The binder covered a mostly loop-built surface of a bacterial DUF488 domain-containing protein, where acidic side chains lay among exposed backbone groups and small hydrophobic patches. Every structure and binding outcome here was computed, and none was measured.

Target sequence: MIEVCIKRVYDGVSENDGMRILVDKLWPRGLKKENVPCDLWAKAVTPTPDLRKMFHEDPENNWTSFAAAYREELKASADLKALAQQIKAENPQRVTLLYAFKNKIRNHAVVLQEELQKLLQDA

Starting minibinder, 88 residues: MSRRERRRRIEEELKREVRRTVREYYREHGFQETIFPGRLLRKAVARLREKGIDASGFSRQEKWRVFIRAAREEARAYRRRHGRRGRR

Computed backbone of the complex, before any changes:
């Protein structure tokens, strides 16, 4: 079974990261591409612009509504299903979703991890 | 052969295999200035292993740097090979 993990992109590279997938719309500030191993840059599964704007206006107070809305975007996302198919074809032991946001507990990658894990557990 | 010389030789073989893999990608998908590289790097490393060339002495970051540089070299070479047909 493929394990889906998340990691802040600034927290370094581990040989145990498996398939590394960047799940931010923009390239992380201050990092050169040659220094950030990245198997895939999955922009299409990131939150929509309006949802991203709503979250960043007040991350602490908007987290619960953001997470619910983003989960609904992901459930309806053909791009997420395509990403899951890509991952199954590679068949890694682990996928590590990379994100830049400073809050490690309340960020979009947490929601994405949950929904992607469900898709990878389906036969 | 010294460790440094052996390591340089393996690096050069990896560079060649990366460029080959990128050229194949261009044939299948067309030329792209930016390539999402992890699958291509793994393919190149696997092909080296099939040839008996072991790159395990390179860290993931070292292999990644080789990939990025070699892919840039291949993109530049591609543009040179097609430069006679006119510019855009």
């Amino acid at each position: 079974m493929i394990e889906v993990c998340i990691k802040r992109v600034y927290d370094g590279v581990s040989e145990n990261d498996g398939m590394r997938i960047l799940v931010d719309k923009l390239w992380p500030r201050g990092l050169k591409k040659e220094n950030v191993p990245c198997d895939l840059w999955a922009k299409a599964v990131t939150p929509t612009p309006d949802l991203r704007k709503m979250f960043h206006e007040d991350p602490e107070n908007n987290w619960t509504s953001f997470a619910a809305a983003y989960r609904e975007e992901l459930k309806a996302s053909a791009d997420l299903k395509a990403l899951a198919q890509q991952i199954k074809a590679e068949n890694p032991q682990r996928v590590t979703l990379l994100y830049a946001f400073k809050n490690k507990i309340r960020n979009h990658a947490v929601v994405l991890q949950e929904e992607l894990q469900k898709l990878l557990q389906d036969a | 052969m010294s460790r440094r010389e052996r390591r340089r030789r393996i690096e050069e073989e990896l560079k060649r295999e990366v460029r080959r893999t990128v050229r194949e990608y261009y044939r299948e998908h067309g030329f792209q200035e930016t390539i999402f590289p992890g699958r291509l790097l793994r393919k190149a490393v696997a092909r080296l292993r099939e040839k008996g060339i072991d790159a395990s002495g390179f860290s993931r970051q070292e292999k990644w740097r080789v990939f990025i540089r070699a892919a840039r070299e291949e993109a530049r070479a591609y543009r040179r090979r097609h430069g006679r047909r006119g510019r855009r």

The binder met this surface with helices 2 and 3. Each variant carried replacements in the binder and was compared with the template, meaning the best design up to that point.

## Variant 1: position 65

Valine in place of Arg65 was predicted to reduce affinity. This helix 3 arginine had rested against the target's Glu34 and hydrogen-bonded to its Asn35. The variant gave no reliable complex, but a short, nonpolar valine could not have supplied that hydrogen bond.

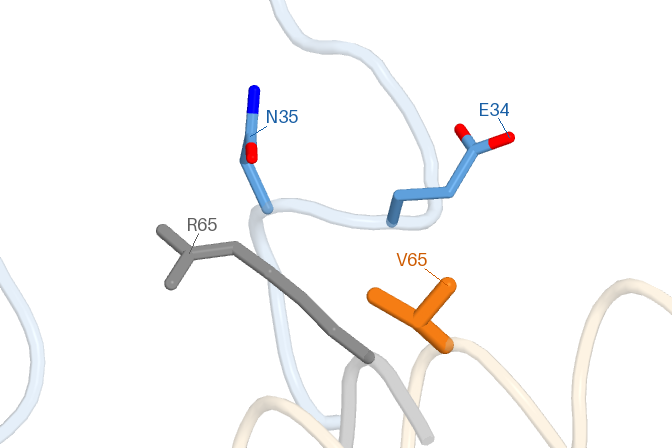
Valine (orange) in place of the binder's Arg65 (gray), with target residues Glu34 and Asn35 (blue). Only one of the repeated predictions is pictured each time, with dashes for its possible hydrogen bonds; the text follows the consensus of the predictions, so the two can differ.

## Variant 2: position 42

With asparagine in place of Arg42, modelled binding was about the same as the template's. Helix 2 gave up salt bridges to the target's Asp39 and Glu90, and the binder's Phe36 left the target's Trp41. These contacts apparently contributed little net benefit.

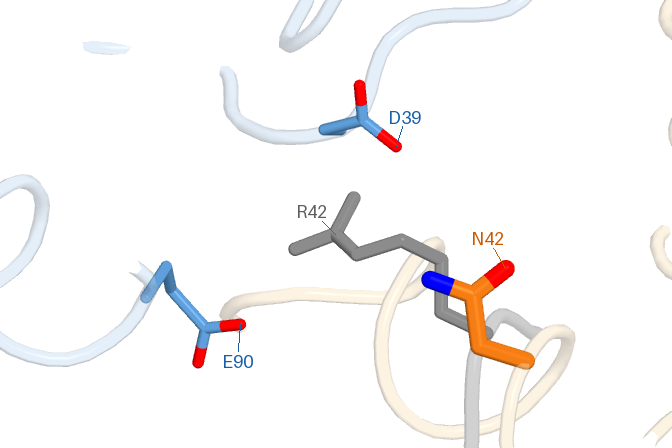
Asparagine in place of Arg42, with the target's Asp39 and Glu90.

## Variant 3: position 65

With aspartate in place of Arg65, predicted binding fell sharply. The binder could no longer be placed with confidence. Besides removing arginine's contacts, aspartate would have brought negative charge toward the target's Glu34, which may explain why it fared worse than valine.

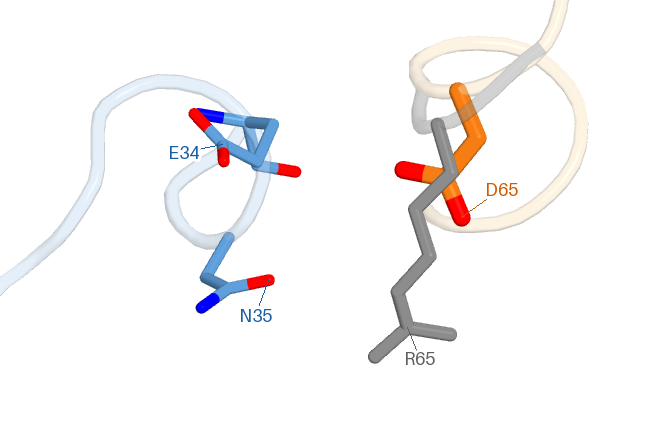
Aspartate in place of Arg65, with the target's Glu34 and Asn35.

## Variant 4: position 69

Asparagine in place of Arg69 came out as affinity-neutral in the prediction. A salt bridge from helix 3 to the target's Glu34 disappeared, as did the contact between binder Phe36 and target Trp41. The binder's Arg72 also paired with that glutamate, so the bridge was probably redundant.

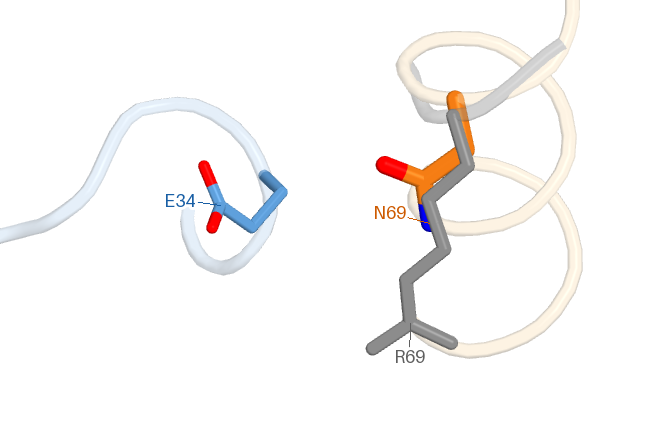
Asparagine in place of Arg69, with the target's Glu34.

## Variant 5: positions 39 and 61

With isoleucine in place of Arg39 and leucine in place of Gln61, computed binding was stronger than the template's, and both replacements were carried forward.

On helix 2, Arg39 had formed a salt bridge with the target's Glu90. Isoleucine still lay against that residue and also reached the target's Met19 and Leu40. On helix 3, glutamine had touched the target's Val13 and Pro37, whereas leucine touched Asn35 and Pro37. The binder's Gly38 gained a backbone hydrogen bond to target Cys38, while binder Arg69 lost its salt bridge. Better nonpolar packing was a plausible cause, though neither replacement was tested alone.

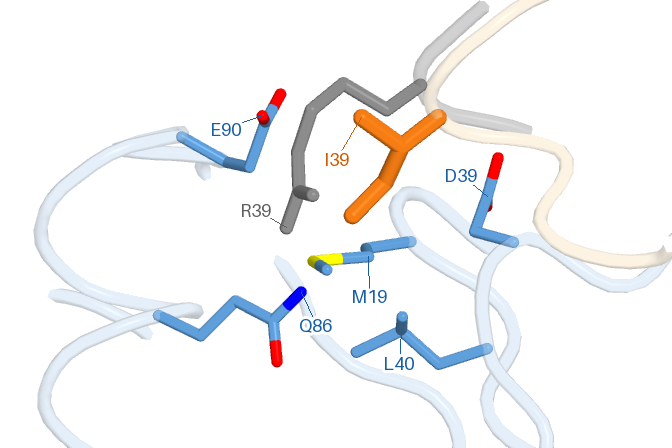
Isoleucine in place of Arg39, with the target's Met19, Leu40 and Glu90.

## Variant 6: position 60

With tyrosine in place of Arg60, expected binding went down. Despite lying near the target's like-charged Arg20, this helix 3 arginine had formed a salt bridge with target Asp39 and hydrogen-bonded to the backbone of target Gly18. Tyrosine lost both interactions, although it kept a backbone hydrogen bond to the target's Glu15 and leaned on its Glu15, Arg20 and Pro37. Ring packing seemed a poor substitute for those polar contacts.

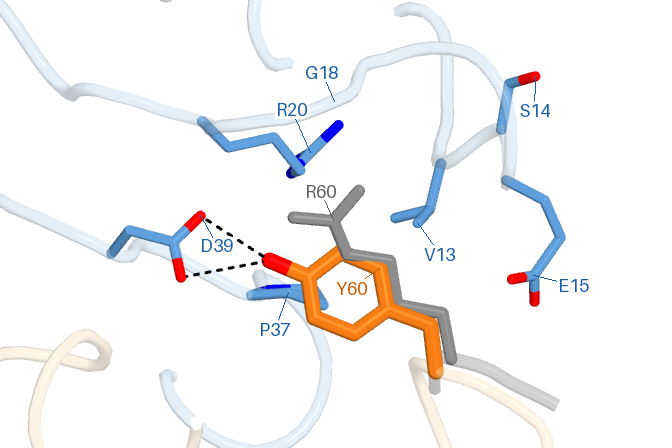
Tyrosine in place of Arg60, with the target's Glu15, Gly18, Arg20, Pro37 and Asp39.

## Variant 7: positions 38 and 60

Leucine in place of Gly38, together with tyrosine in place of Arg60, was predicted to lower affinity. In the template, the helix 2 glycine had made backbone hydrogen bonds with the target's Cys38 and Asp39. Leucine kept only the first, while pressing against target Pro37 and Asp39. Tyrosine merely rested on the target's Val13 and Glu15, and the binder's Phe36 lost its packing. The damage could not be apportioned from this variant alone.

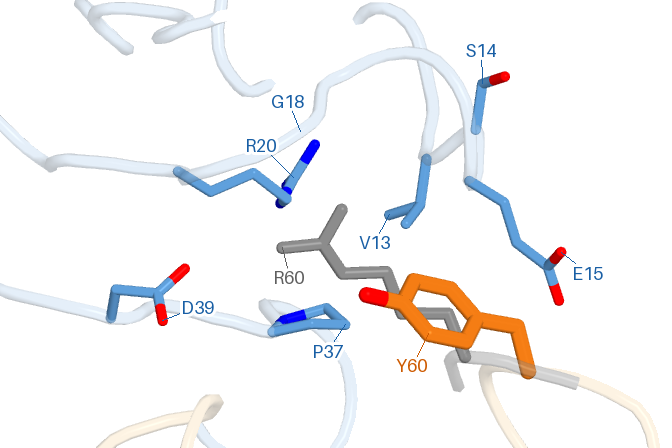
Tyrosine in place of Arg60, with the target's Val13, Glu15, Gly18 and Asp39.

## Variant 8: position 38

With only leucine in place of Gly38, modelled binding was weaker than the template's. Leucine touched the target's Asp39 and Glu90, but the backbone hydrogen bonds were gone and the binder's Ile39 lost contact with that glutamate. The added bulk probably hindered the close approach that glycine allowed.

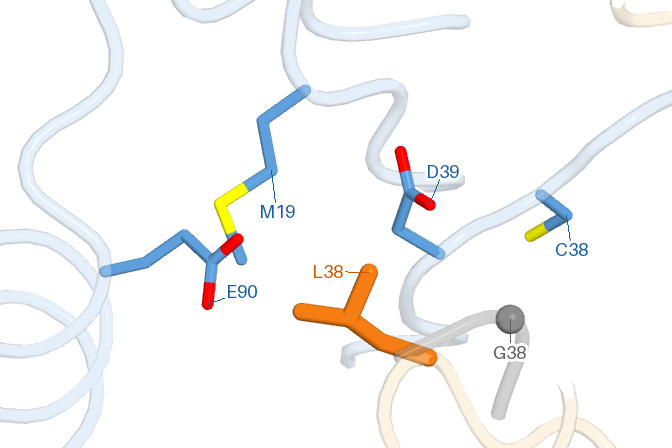
Leucine in place of Gly38, with the target's Cys38, Asp39 and Glu90.

## Variant 9: position 64

With phenylalanine in place of Trp64, predicted binding dropped steeply. From helix 3, tryptophan had covered the target's Glu34, Val36, Pro37 and Cys38 and hydrogen-bonded to the backbone of its Lys33. No dependable complex emerged with phenylalanine, whose smaller ring lacks the indole NH, suggesting that aromatic character alone was insufficient.

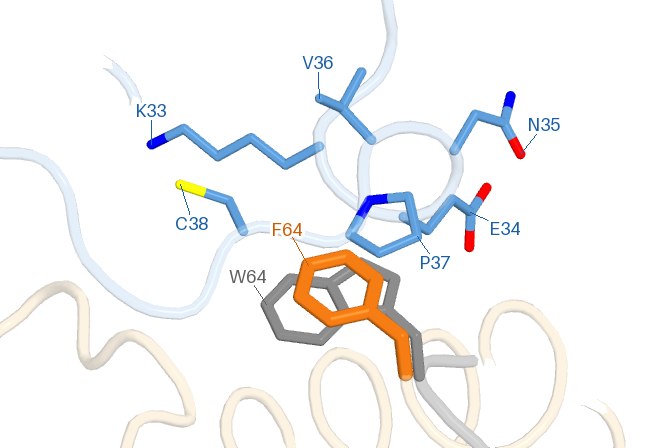
Phenylalanine in place of Trp64, with the target's Lys33 through Cys38.

## Variant 10: positions 39 and 64

Serine in place of Ile39, combined with arginine in place of Trp64, was computed to be strongly affinity-reducing. The binder's placement was too uncertain to read new contacts. Both helices lost a hydrophobic side chain that had sat against the target, and either loss could have contributed.

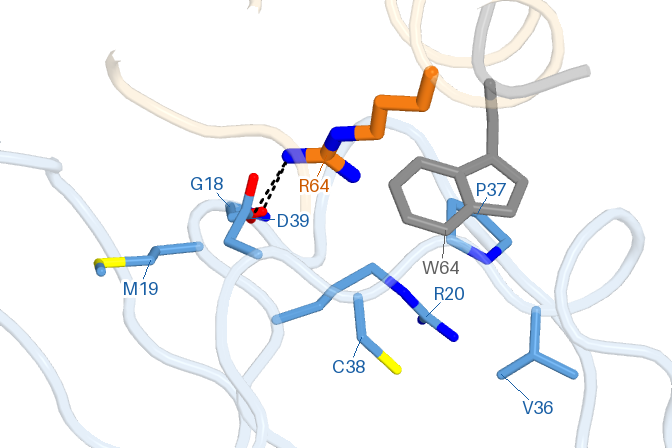
Arginine in place of Trp64, with the target's Arg20 and Val36 through Asp39.

## Variant 11: position 39

With tyrosine in place of Ile39, expected binding roughly matched the template's, so isoleucine stayed. Tyrosine only grazed the target's Asp39, giving up isoleucine's packing against target Met19, Leu40 and Glu90. That tolerance argued against treating this packing as essential.

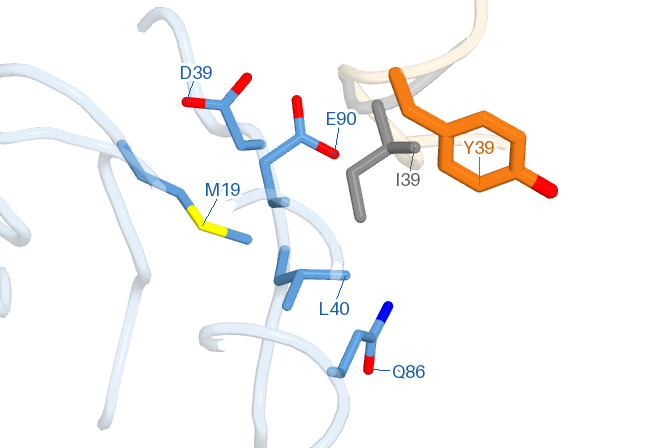
Tyrosine in place of Ile39, with the target's Met19, Asp39, Leu40 and Glu90.

## Variant 12: position 42

With lysine in place of Arg42, predicted binding stayed put, and the template kept arginine. Lysine preserved the positive charge and the salt bridge to the target's Glu90. Since asparagine had also been tolerated earlier, the position appeared permissive.

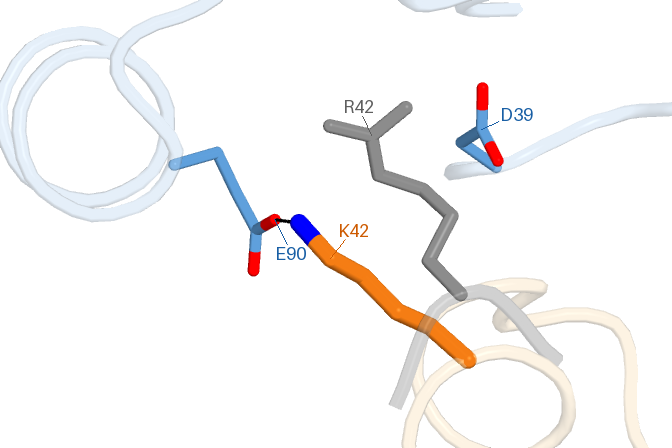
Lysine in place of Arg42, with the target's Asp39 and Glu90.

## Variant 13: position 37

Valine in place of the binder's Pro37 was predicted to enhance affinity and joined the template. Both residues only brushed the target's Cys38 and Asp39, so their direct contacts did not explain the gain. Elsewhere, binder Arg60 picked up contact with target Val13. Removing proline's backbone constraint may have let helix 2 settle differently.

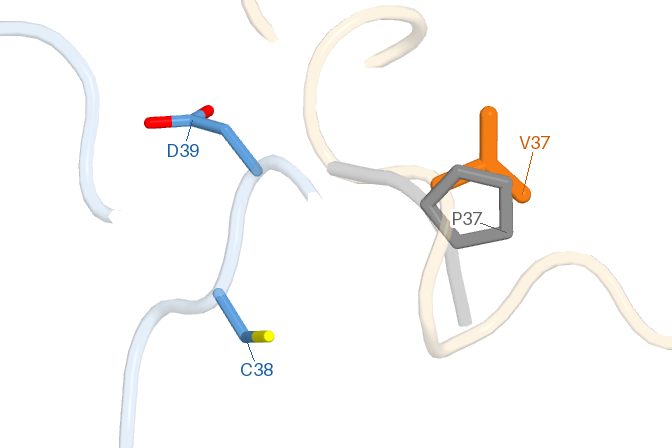
Valine in place of the binder's Pro37, with the target's Cys38 and Asp39.

## Variant 14: position 36

With methionine in place of Phe36, modelled binding was far stronger than the template's, and the replacement was kept. On helix 2, phenylalanine had contacted the target's Trp27, Lys33 and Trp41. Methionine retained only Trp41, but the binder's neighbouring Ile35 now settled against both tryptophans. The flexible side chain may have made room for its neighbour. The gain came even though binder Gly38 lost its backbone hydrogen bonds.

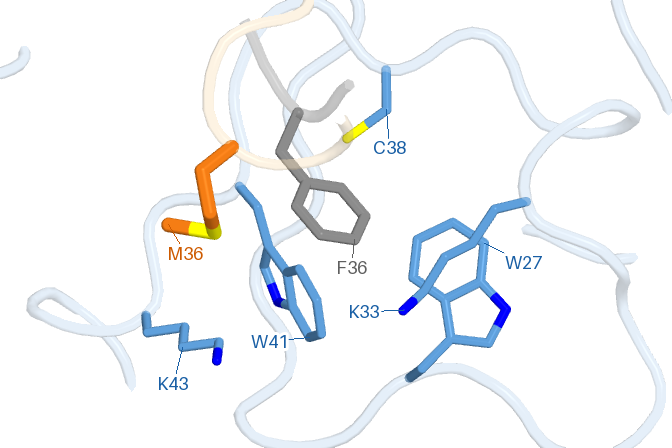
Methionine in place of Phe36, with the target's Trp27, Lys33 and Trp41.

## Variant 15: position 64

With valine in place of Trp64, computed binding went down a long way. No trustworthy bound arrangement was found. Tryptophan had hydrogen-bonded to the backbone of the target's Lys33 and Val36 while lying across the adjoining loop. Valine's side chain had no donor and was presumably too small to cover that surface.

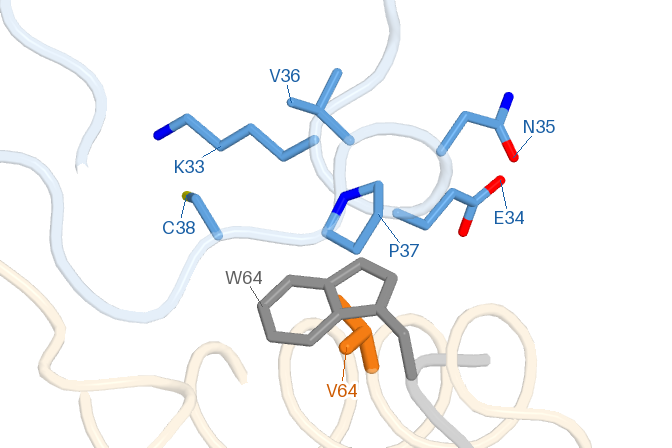
Valine in place of Trp64, with the target's Lys33 through Cys38.

## Variant 16: positions 59 and 64

Asparagine in place of Ser59, with phenylalanine in place of Trp64, was classed as affinity-reducing by the prediction. Binder position 59, in a loop, scarcely reached the target's Glu15 either way. Phenylalanine kept the packing against target Glu34, Val36, Pro37 and Cys38 but lost tryptophan's hydrogen bonds. That loss was the likelier cause, given the earlier result for phenylalanine alone.

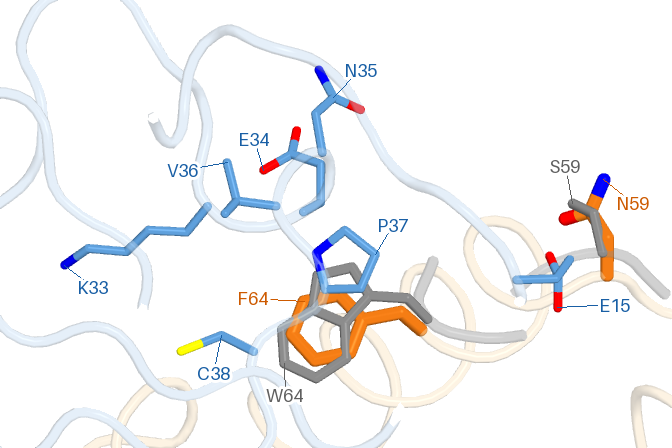
Phenylalanine in place of Trp64 and asparagine in place of Ser59, with the target's Glu15 and Lys33 through Cys38.

## What the predictions favored

The best design was variant 14, which carried Met36, Val37, Ile39 and Leu61. It had a confidently modelled interface and was predicted to bind far better than the starting design.

Final sequence: MSRRERRRRIEEELKREVRRTVREYYREHGFQETIMVGILLRKAVARLREKGIDASGFSRLEKWRVFIRAAREEARAYRRRHGRRGRR

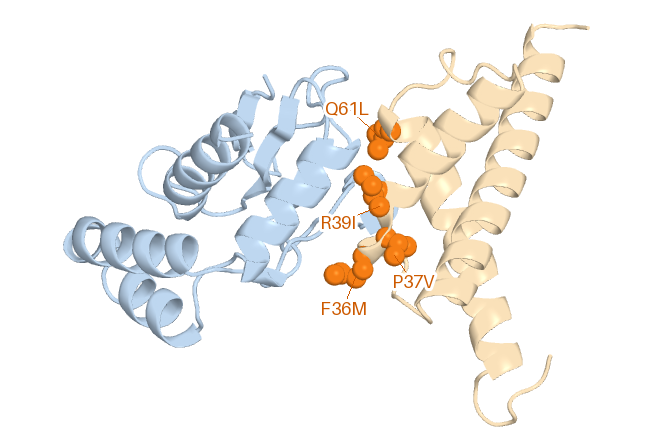
The final complex, with the target in pale blue, the binder in pale orange and side chains that differ from the start as orange spheres.

On binder helix 3, the predictions favored tryptophan at 64, combining broad packing with hydrogen bonding to the target's backbone. They also favored arginine at 60, facing target Gly18 and Asp39, and at 65, facing target Glu34 and Asn35.

On helix 2, they favored methionine at 36 with Ile35 against the target's tryptophans, valine over proline at 37, and glycine over leucine at 38. The nonpolar Ile39 and Leu61 helped as a pair, although position 39 also accepted tyrosine. The salt bridges from binder positions 42 and 69 appeared individually dispensable.

The binder changes to avoid, according to the predictions, were leucine's bulk at 38, tyrosine at 60, valine or especially aspartate at 65, and giving up the tryptophan at 64.